Designing a minibinder against a DinB-like protein

How can a small helical protein cover greasy side chains while also accommodating the charges and backbone groups among them? That is the problem posed by this site, which spans helices, strands and loops of a DinB-like domain-containing protein from Gemmatimonadota. Every structure and binding outcome here comes from computer prediction, not from measurement.

Target sequence: MTTPTLEWWQRGPIDGIPDMLQPVAHMLLQMRDEVPAVVSALPLQAWNARPANVASVGYHVRHIAGVLDRLFTYSRGESLNDEQFAALRREGDAVVEGEPAILLDRLSARVDVCLAELRRIDASTLADVRLIGRAKLPSTVLGCIVHGAEHSMRHLGQLIVTARVATETGA

Starting binder, 66 residues: SLDEEAREGIKLFFKAFDELKSGKITREQFLKKYDALEPYFQGPSYFYYFYYKKVFNWYDYNYLQK

The predicted pose of the binder on its target:
Amino acid sequence: MTTPTLEWWQRGPIDGIPDMLQPVAHMLLQMRDEVPAVVSALPLQAWNARPANVASVGYHVRHIAGVLDRLFTYSRGESLNDEQFAALRREGDAVVEGEPAILLDRLSARVDVCLAELRRIDASTLADVRLIGRAKLPSTVLGCIVHGAEHSMRHLGQLIVTARVATETGA
Amino acid sequence: SLDEEAREGIKLFFKAFDELKSGKITREQFLKKYDALEPYFQGPSYFYYFYYKKVFNWYDYNYLQK
């Protein structure tokens, strides 16, 4: 490839997504492009490495999918179910042989679910009050959704560095 | 938490952005209205003011400057 691909924020509107939510869609799509590019060739040991005792690549991949699921749930005014709590508790589990491809497929599918949901959101509801977590921290529909995408990008950044250190230190 | 001023600021942004998209106001008129919104967003609610600039920047790049 001789010409750099533009980042999503420069590639025009994402069809069917309200203008107020276009930056959210851009972040989700950018993360979905970059995570596999960083981790798909990593050996299993690098997925589980914890340099300087930071969270592993495997944790970040699971956590991004989980955070998106949970924050979009909160954006709908809903509480987490038992399966979502169980998934949260397993985000730190070791990644075993065969799992990296499954985790990447699940992450990609989660982004598709989120994008479909963005297409269904009535923009007039974005300021509606939403309560986050058991502590019922006040936010809005928009606040939950933007936090999900922003948090995903923060973990992408951590994942990139963790992956680099894990491969360069022989971890 | 989202206080009454931030809720009003959000409503005013939506109105201004709709007016921009429909052509009722110019880019420059929108930016003046946007700048006037900053006092509505204090403390944690500044997040919304900052995010709304990203929405405008995206719209500007794709529809007004291109």
């Amino acid at each position: 490839m001789t010409t750099p691909t533009l980042e999503w924020w420069q590639r025009g509107p994402i069809d069917g997504i309200p203008d107020m939510l276009q930056p959210v869609a851009h972040m989700l799509l950018q993360m979905r492009d970059e995570v596999p590019a960083v981790v798909s060739a990593l050996p299993l040991q690098a997925w589980n490495a914890r340099p300087a005792n930071v969270a592993s690549v495997g944790y970040h991949v699971r956590h991004i999918a989980g955070v998106l699921d949970r924050l979009f749930t909160y954006s709908r005014g809903e509480s987490l179910n038992d399966e979502q709590f169980a998934a949260l508790r397993r985000e730190g589990d070791a990644v075993v042989e065969g799992e990296p491809a499954i985790l990447l497929d699940r992450l990609s599918a989660r982004v598709d679910v989120c994008l479909a949901e963005l297409r269904r959101i009535d923009a007039s509801t974005l300021a509606d009050v939403r309560l986050i977590g058991r502590a019922k921290l006040p936010s809005t529909v928009l606040g939950c959704i933007v936090h999900g995408a922003e948090h995903s990008m923060r973990h992408l950044g951590q994942l990139i560095v963790t992956a680099r250190v894990a491969t360069e230190t022989g971890a | 938490s989202l206080d009454e001023e931030a809720r009003e600021g959000i409503k005013l942004f939506f109105k201004a952005f709709d007016e921009l998209k429909s052509g009722k106001i110019t880019r420059e008129q929108f930016l003046k209205k946007y700048d006037a919104l900053e006092p509505y967003f204090q403390g944690p609610s500044y997040f919304y003011y900052f995010y709304y600039k990203k929405v405008f920047n995206w719209y500007d790049y794709n529809y007004l400057q291109k």

Each variant is compared with the parent, meaning the best design so far.

1. Q: Leu2, in the binder's first helix, rests against target Thr140. What does the swap L2T do? A: The variant ranks far lower. It cannot be placed on the target with confidence, so its contacts are unknown. The shorter, more polar threonine may cover this spot poorly.

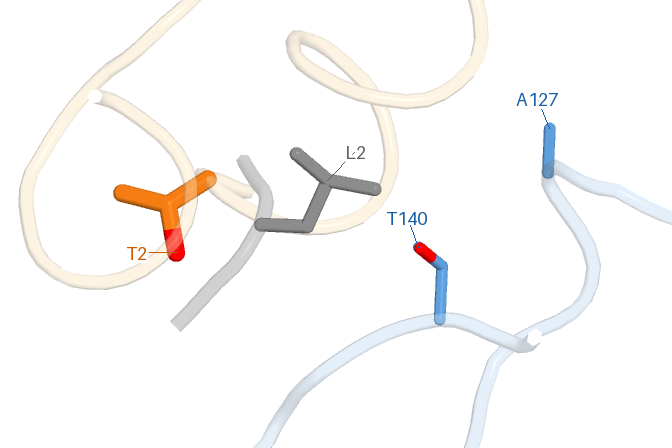
L2T beside target Ala127 and Thr140, with the old side chain gray, the new one orange and target residues blue. Only one of the repeated predictions is pictured each time, with dashes for its possible hydrogen bonds; only those that persist from model to model count as bonds in the text.

2. Q: In the binder's third helix, Tyr48 hydrogen-bonds to target Thr140 and lies against it and Leu142, while Tyr63 grazes target Pro13. How does Y48L+Y63Q fare? A: Predicted affinity falls sharply, and no reliable pose emerges. Leucine cannot make the tyrosine's hydrogen bond, a plausible cause, though either swap could be responsible.

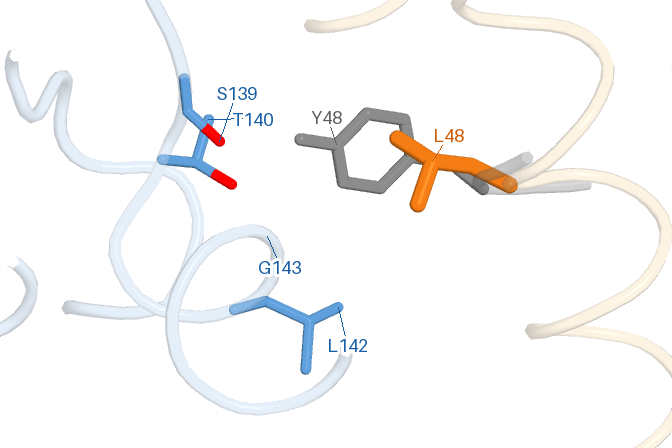
Y48L, laid onto the parent's pose, near target Thr140, Leu142 and Gly143.

3. Q: Two first-helix residues meet target Asp19, Phe17 by packing and Lys21 by a salt bridge. What follows from F17L+K21H? A: The pair is predicted to be very harmful, leaving the binder's placement uncertain. Histidine, shorter and mostly neutral, probably gives up the salt bridge, and losing the phenyl ring may add to the cost.

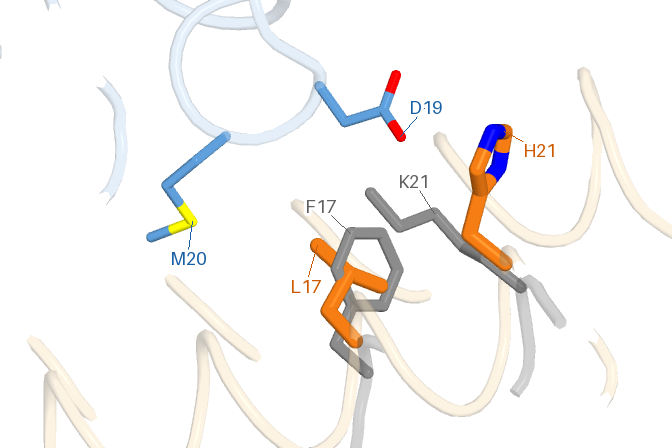
F17L+K21H with target Asp19 and Met20.

4. Q: Asp3, early in the first helix, has no lasting contact with the target. What happens with D3F? A: Predicted affinity rises greatly, and this variant becomes the parent. Phe3 lies across target strand residues Val129, Pro138, Ser139 and Thr140. Binder Arg7 also gains contact with Val129 and a hydrogen bond to the target's Ala127 backbone. The ring probably anchors this end of the helix by burying surface that aspartate leaves open.

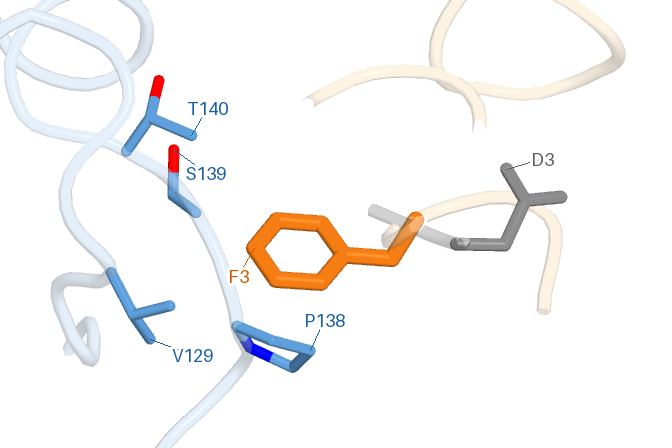
D3F with target Val129, Pro138, Ser139 and Thr140.

5. Q: Phe14, in the first helix, touches target Met20 and Ala123. Where does F14I rank? A: Far lower than the parent. Ile14 keeps only Met20, the binder shifts, and its Tyr48 and Tyr51 lose their hydrogen bonds to the target. In this parent, the rearrangement may cost more than the missing ring itself.

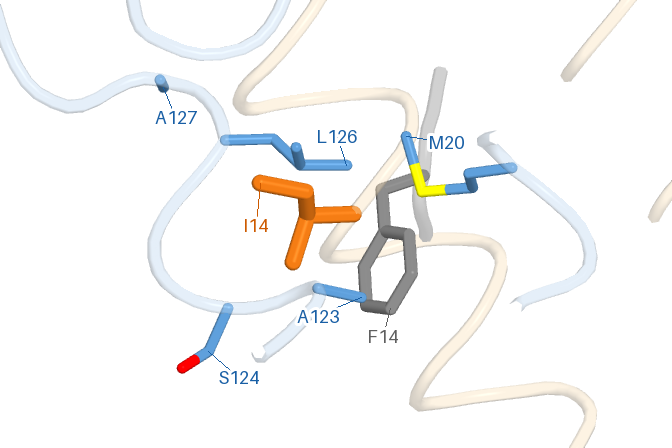
F14I among target Met20, Ala123, Leu126 and Ala127.

6. Q: In the third helix, Val55 contacts target Met20 and Pro23, and Asn62 hydrogen-bonds to the backbone of target Trp9 and Gly12. What is the effect of V55F+N62M? A: It is predicted to be harmful. Phe55 adds target Asp19, which binder Trp58 loses, and Met62 merely leans on Gly12. Crowding or the lost hydrogen bonds could explain the decline.

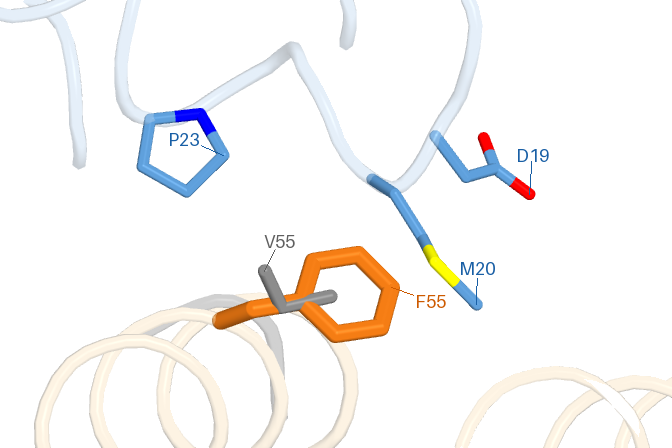
V55F with target Asp19, Met20 and Pro23.

7. Q: Binder Phe3 covers target Val129 and Pro138 through Thr140. How does F3R compare? A: Predicted affinity falls. Arg3 finds no stable partner, and binder Arg7 leaves Val129. Since both aspartate and arginine trail phenylalanine, this patch appears to prefer a nonpolar ring to either charge.

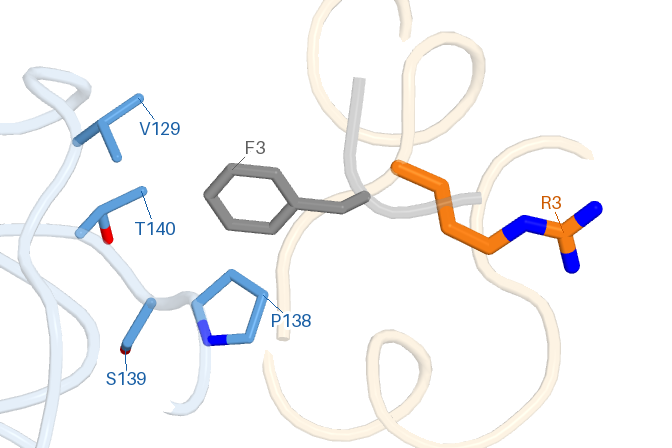
F3R beside target Val129, Pro138, Ser139 and Thr140.

8. Q: On the first helix, Ile10 touches target Ala127, and Lys21 pairs with target Asp19. What comes of I10S+K21Y? A: The variant ranks much lower and has no trustworthy pose. It removes both nonpolar bulk and a positive charge, and either loss might be the reason.

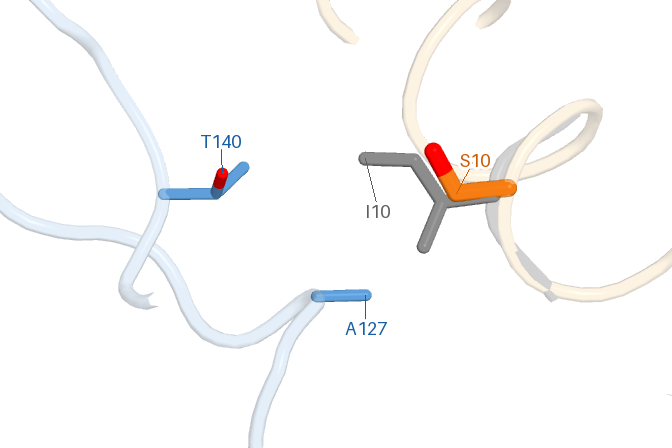
I10S, laid onto the parent's pose, near target Ala127 and Thr140.

9. Q: Tyr52, in the third helix, sits against target Met20 and Leu142. What does Y52F bring? A: The swap is predicted to be very helpful and is carried forward. Phe52 touches the same two residues, so the contacts alone do not explain the gain. Possibly it avoids the cost of burying a hydroxyl between nonpolar side chains.

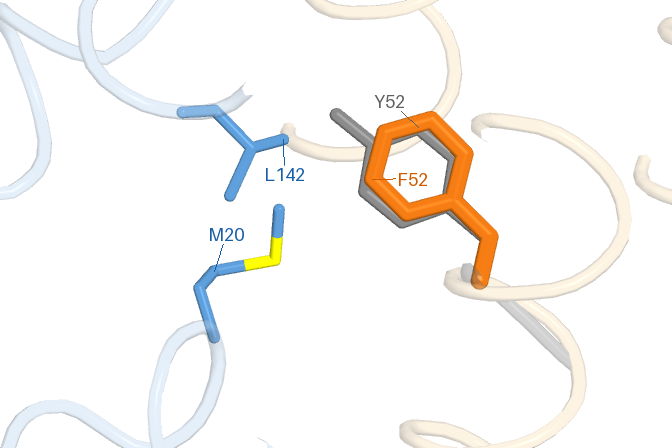
Y52F with target Met20 and Leu142.

10. Q: Phe47, also in the third helix, lies on target Gly143 and Val146. How does F47L do? A: It ranks about level, and the parent stays. Leu47 meets target Val146 and Glu150, while binder Tyr51 and Trp58 gain hydrogen bonds to the target's backbone. A smaller nonpolar side chain seems adequate here.

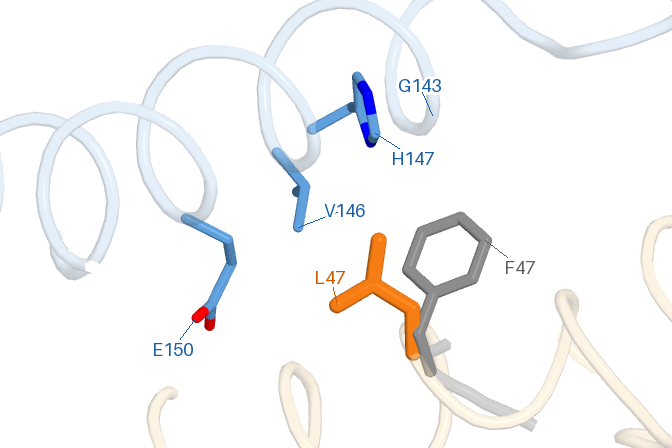
F47L near target Gly143, Val146, His147 and Glu150.

11. Q: Late in the third helix, Tyr61 contacts target Trp9 and Gln10. What does Y61F change? A: It is predicted to be harmless but offers no clear gain, so it is not kept. Phe61 retains only Gln10, suggesting that the hydroxyl contributes little.

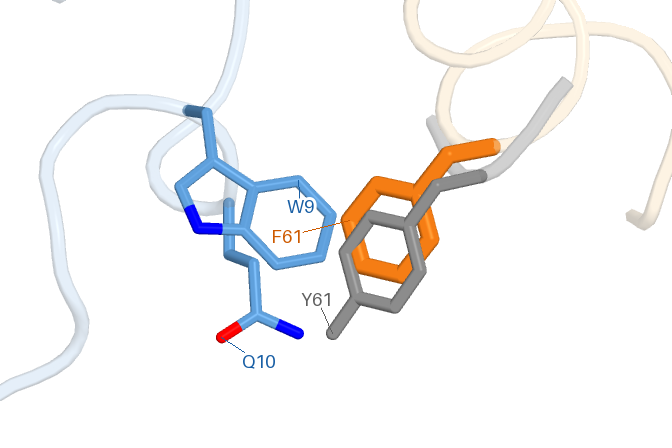
Y61F with target Trp9 and Gln10.

12. Q: Binder Tyr48 hydrogen-bonds to target Thr140 and touches Leu142 and Gly143, while binder Phe52 covers target Met20 and Leu142. What about Y48R+F52V? A: This variant ranks lower. Arg48 bonds to the Gly143 backbone instead, and Val52 scarcely reaches Met20. Both positions lose Leu142, so weaker nonpolar packing is a likely cause, though the two swaps cannot be separated.

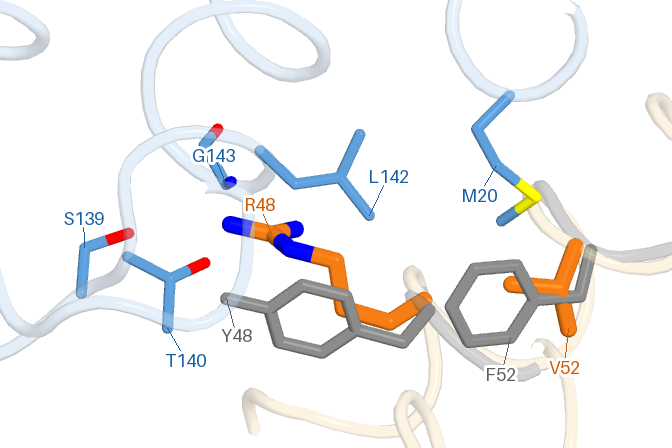
Y48R+F52V with target Met20, Thr140, Leu142 and Gly143.

13. Q: Tyr51, in the third helix, hydrogen-bonds to the target's Met20 backbone and nestles against Pro23, Val24 and Val146. What results from Y51L? A: Predicted affinity falls steeply. Leu51 touches target Pro23, Leu142 and Val146, but the hydrogen bond and the Val24 contact disappear. The spot seems to suit a long ring with a polar tip.

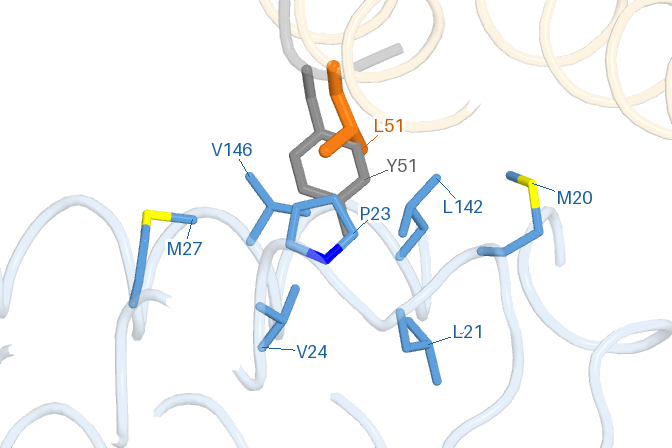
Y51L among target Met20, Pro23, Val24, Leu142 and Val146.

14. Q: Phe13, in the first helix, presses on target Met20. How does F13I turn out? A: It is predicted to be strongly harmful. Ile13 makes no consistent contact, and binder Trp58 and Tyr61 lose target Trp9. Isoleucine, branched close to the backbone, probably lacks the necessary reach.

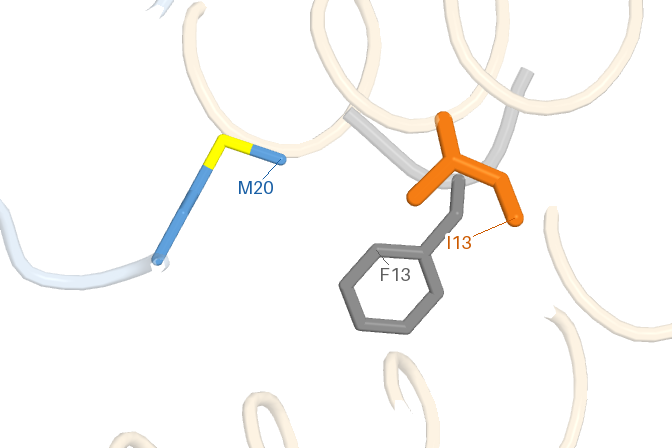
F13I beside target Met20.

15. Q: Binder Phe13 and Phe17 both touch target Met20, and Phe17 also meets Asp19. Where does F13M+F17I land? A: It ranks lower than the parent. Both new side chains reach Met20, but Ile17 misses Asp19, and the third helix loses contacts with target Trp9. Flexible methionine may partly stand in for the ring, although its own effect is not isolated.

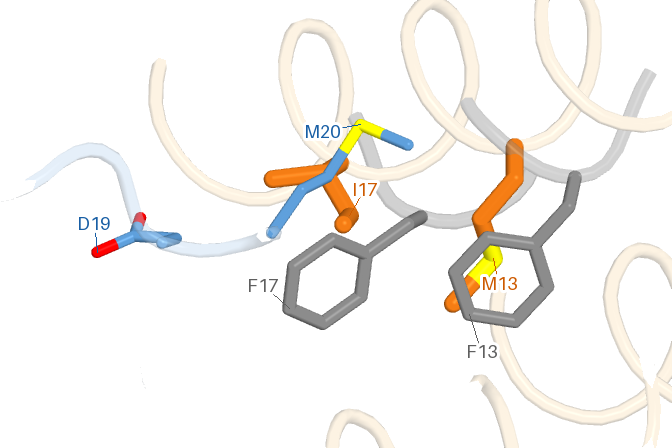
F13M+F17I with target Asp19 and Met20.

16. Q: With binder Phe13 resting on target Met20, what does F13Y do? A: Predicted affinity is essentially unchanged, and the parent is retained. Tyr13 keeps the contact, which suggests that the ring matters and a hydroxyl is tolerated.

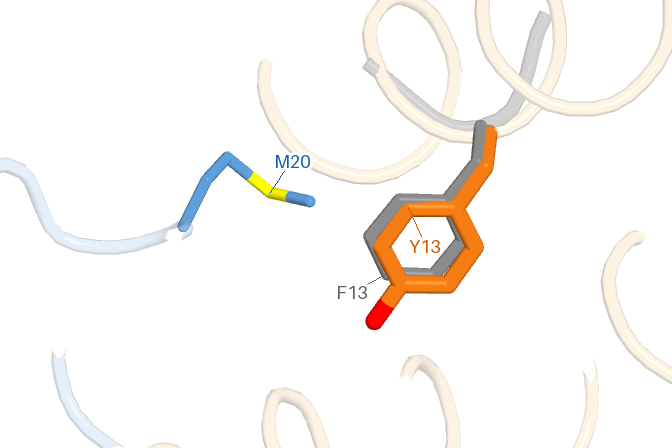
F13Y beside target Met20.

17. Q: Binder Phe14 contacts target Met20 and Ala123, and binder Tyr61 contacts target Trp9 and Gln10. How does F14I+Y61I fare? A: It ranks higher and becomes the parent. Ile14 touches target Met20 and Leu126, Ile61 has no regular partner, and binder Asn62 loses its hydrogen bonds to the target's backbone. These contacts do not explain the gain. Because F14I alone ranks far lower in variant 5, its effect probably depends on Ile61, on the Phe52 now present, or on both.

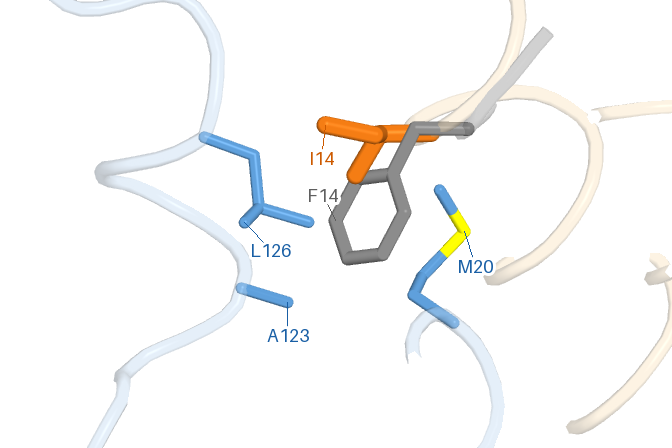
F14I with target Met20, Ala123 and Leu126.

18. Q: Binder Tyr51 bonds to the target's Met20 backbone amid Pro23, Val24, Leu142 and Val146. Further along the third helix, Trp58 spans target Pro13, Asp19, Gln22 and His26. What happens with Y51L+W58S? A: Predicted affinity falls a long way. The binder shifts, Leu51 touches only target Pro23 and Met27, and Ser58 just brushes target Trp9. Losing two large rings likely loosens the fit, but Y51L is very costly alone, so the share due to W58S is unclear.

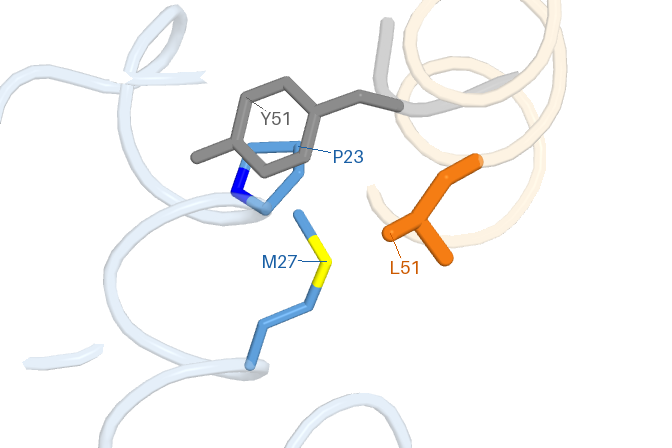
Y51L near target Pro23 and Met27, with the parent laid onto the new pose.

The best design overall is variant 17, which carries D3F+F14I+Y52F+Y61I. It ranks far higher than the start, and its interface is predicted with confidence.

Final sequence: SLFEEAREGIKLFIKAFDELKSGKITREQFLKKYDALEPYFQGPSYFYYFYFKKVFNWYDINYLQK

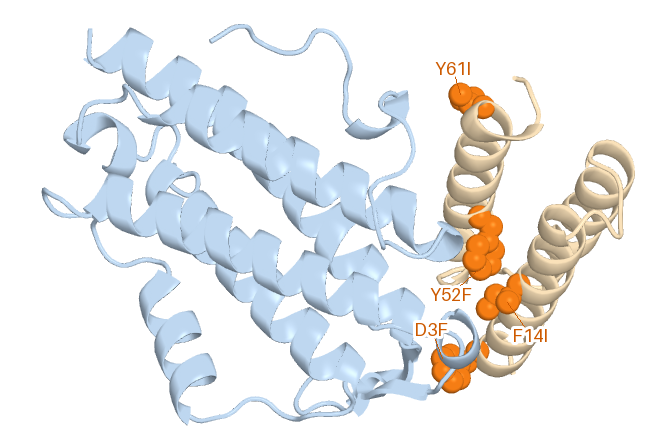
The whole final complex, with the target pale blue, the binder pale orange and side chains that differ from the start as orange spheres.

The predictions favor a binder that surrounds target Met20 with largely nonpolar side chains from positions 13, 14, 17, 52 and 55. Binder position 13 does best with an aromatic ring, and position 52 with phenylalanine, while the choice at 14 appears to depend on the rest of the design. Binder Phe3 extends the packing onto the target's strands, and position 47 accepts phenylalanine or leucine.

Polar groups are favored where they have partners: binder Tyr51 with the target's Met20 backbone, Tyr48 with target Thr140, and Lys21 with target Asp19. The case for the last two, as for the binder's Ile10, Phe17 and broad Trp58, rests on paired swaps. The predictions argue against threonine at binder position 2, a charge at 3, isoleucine at 13, leucine at 51 and a hydroxyl on the ring at 52.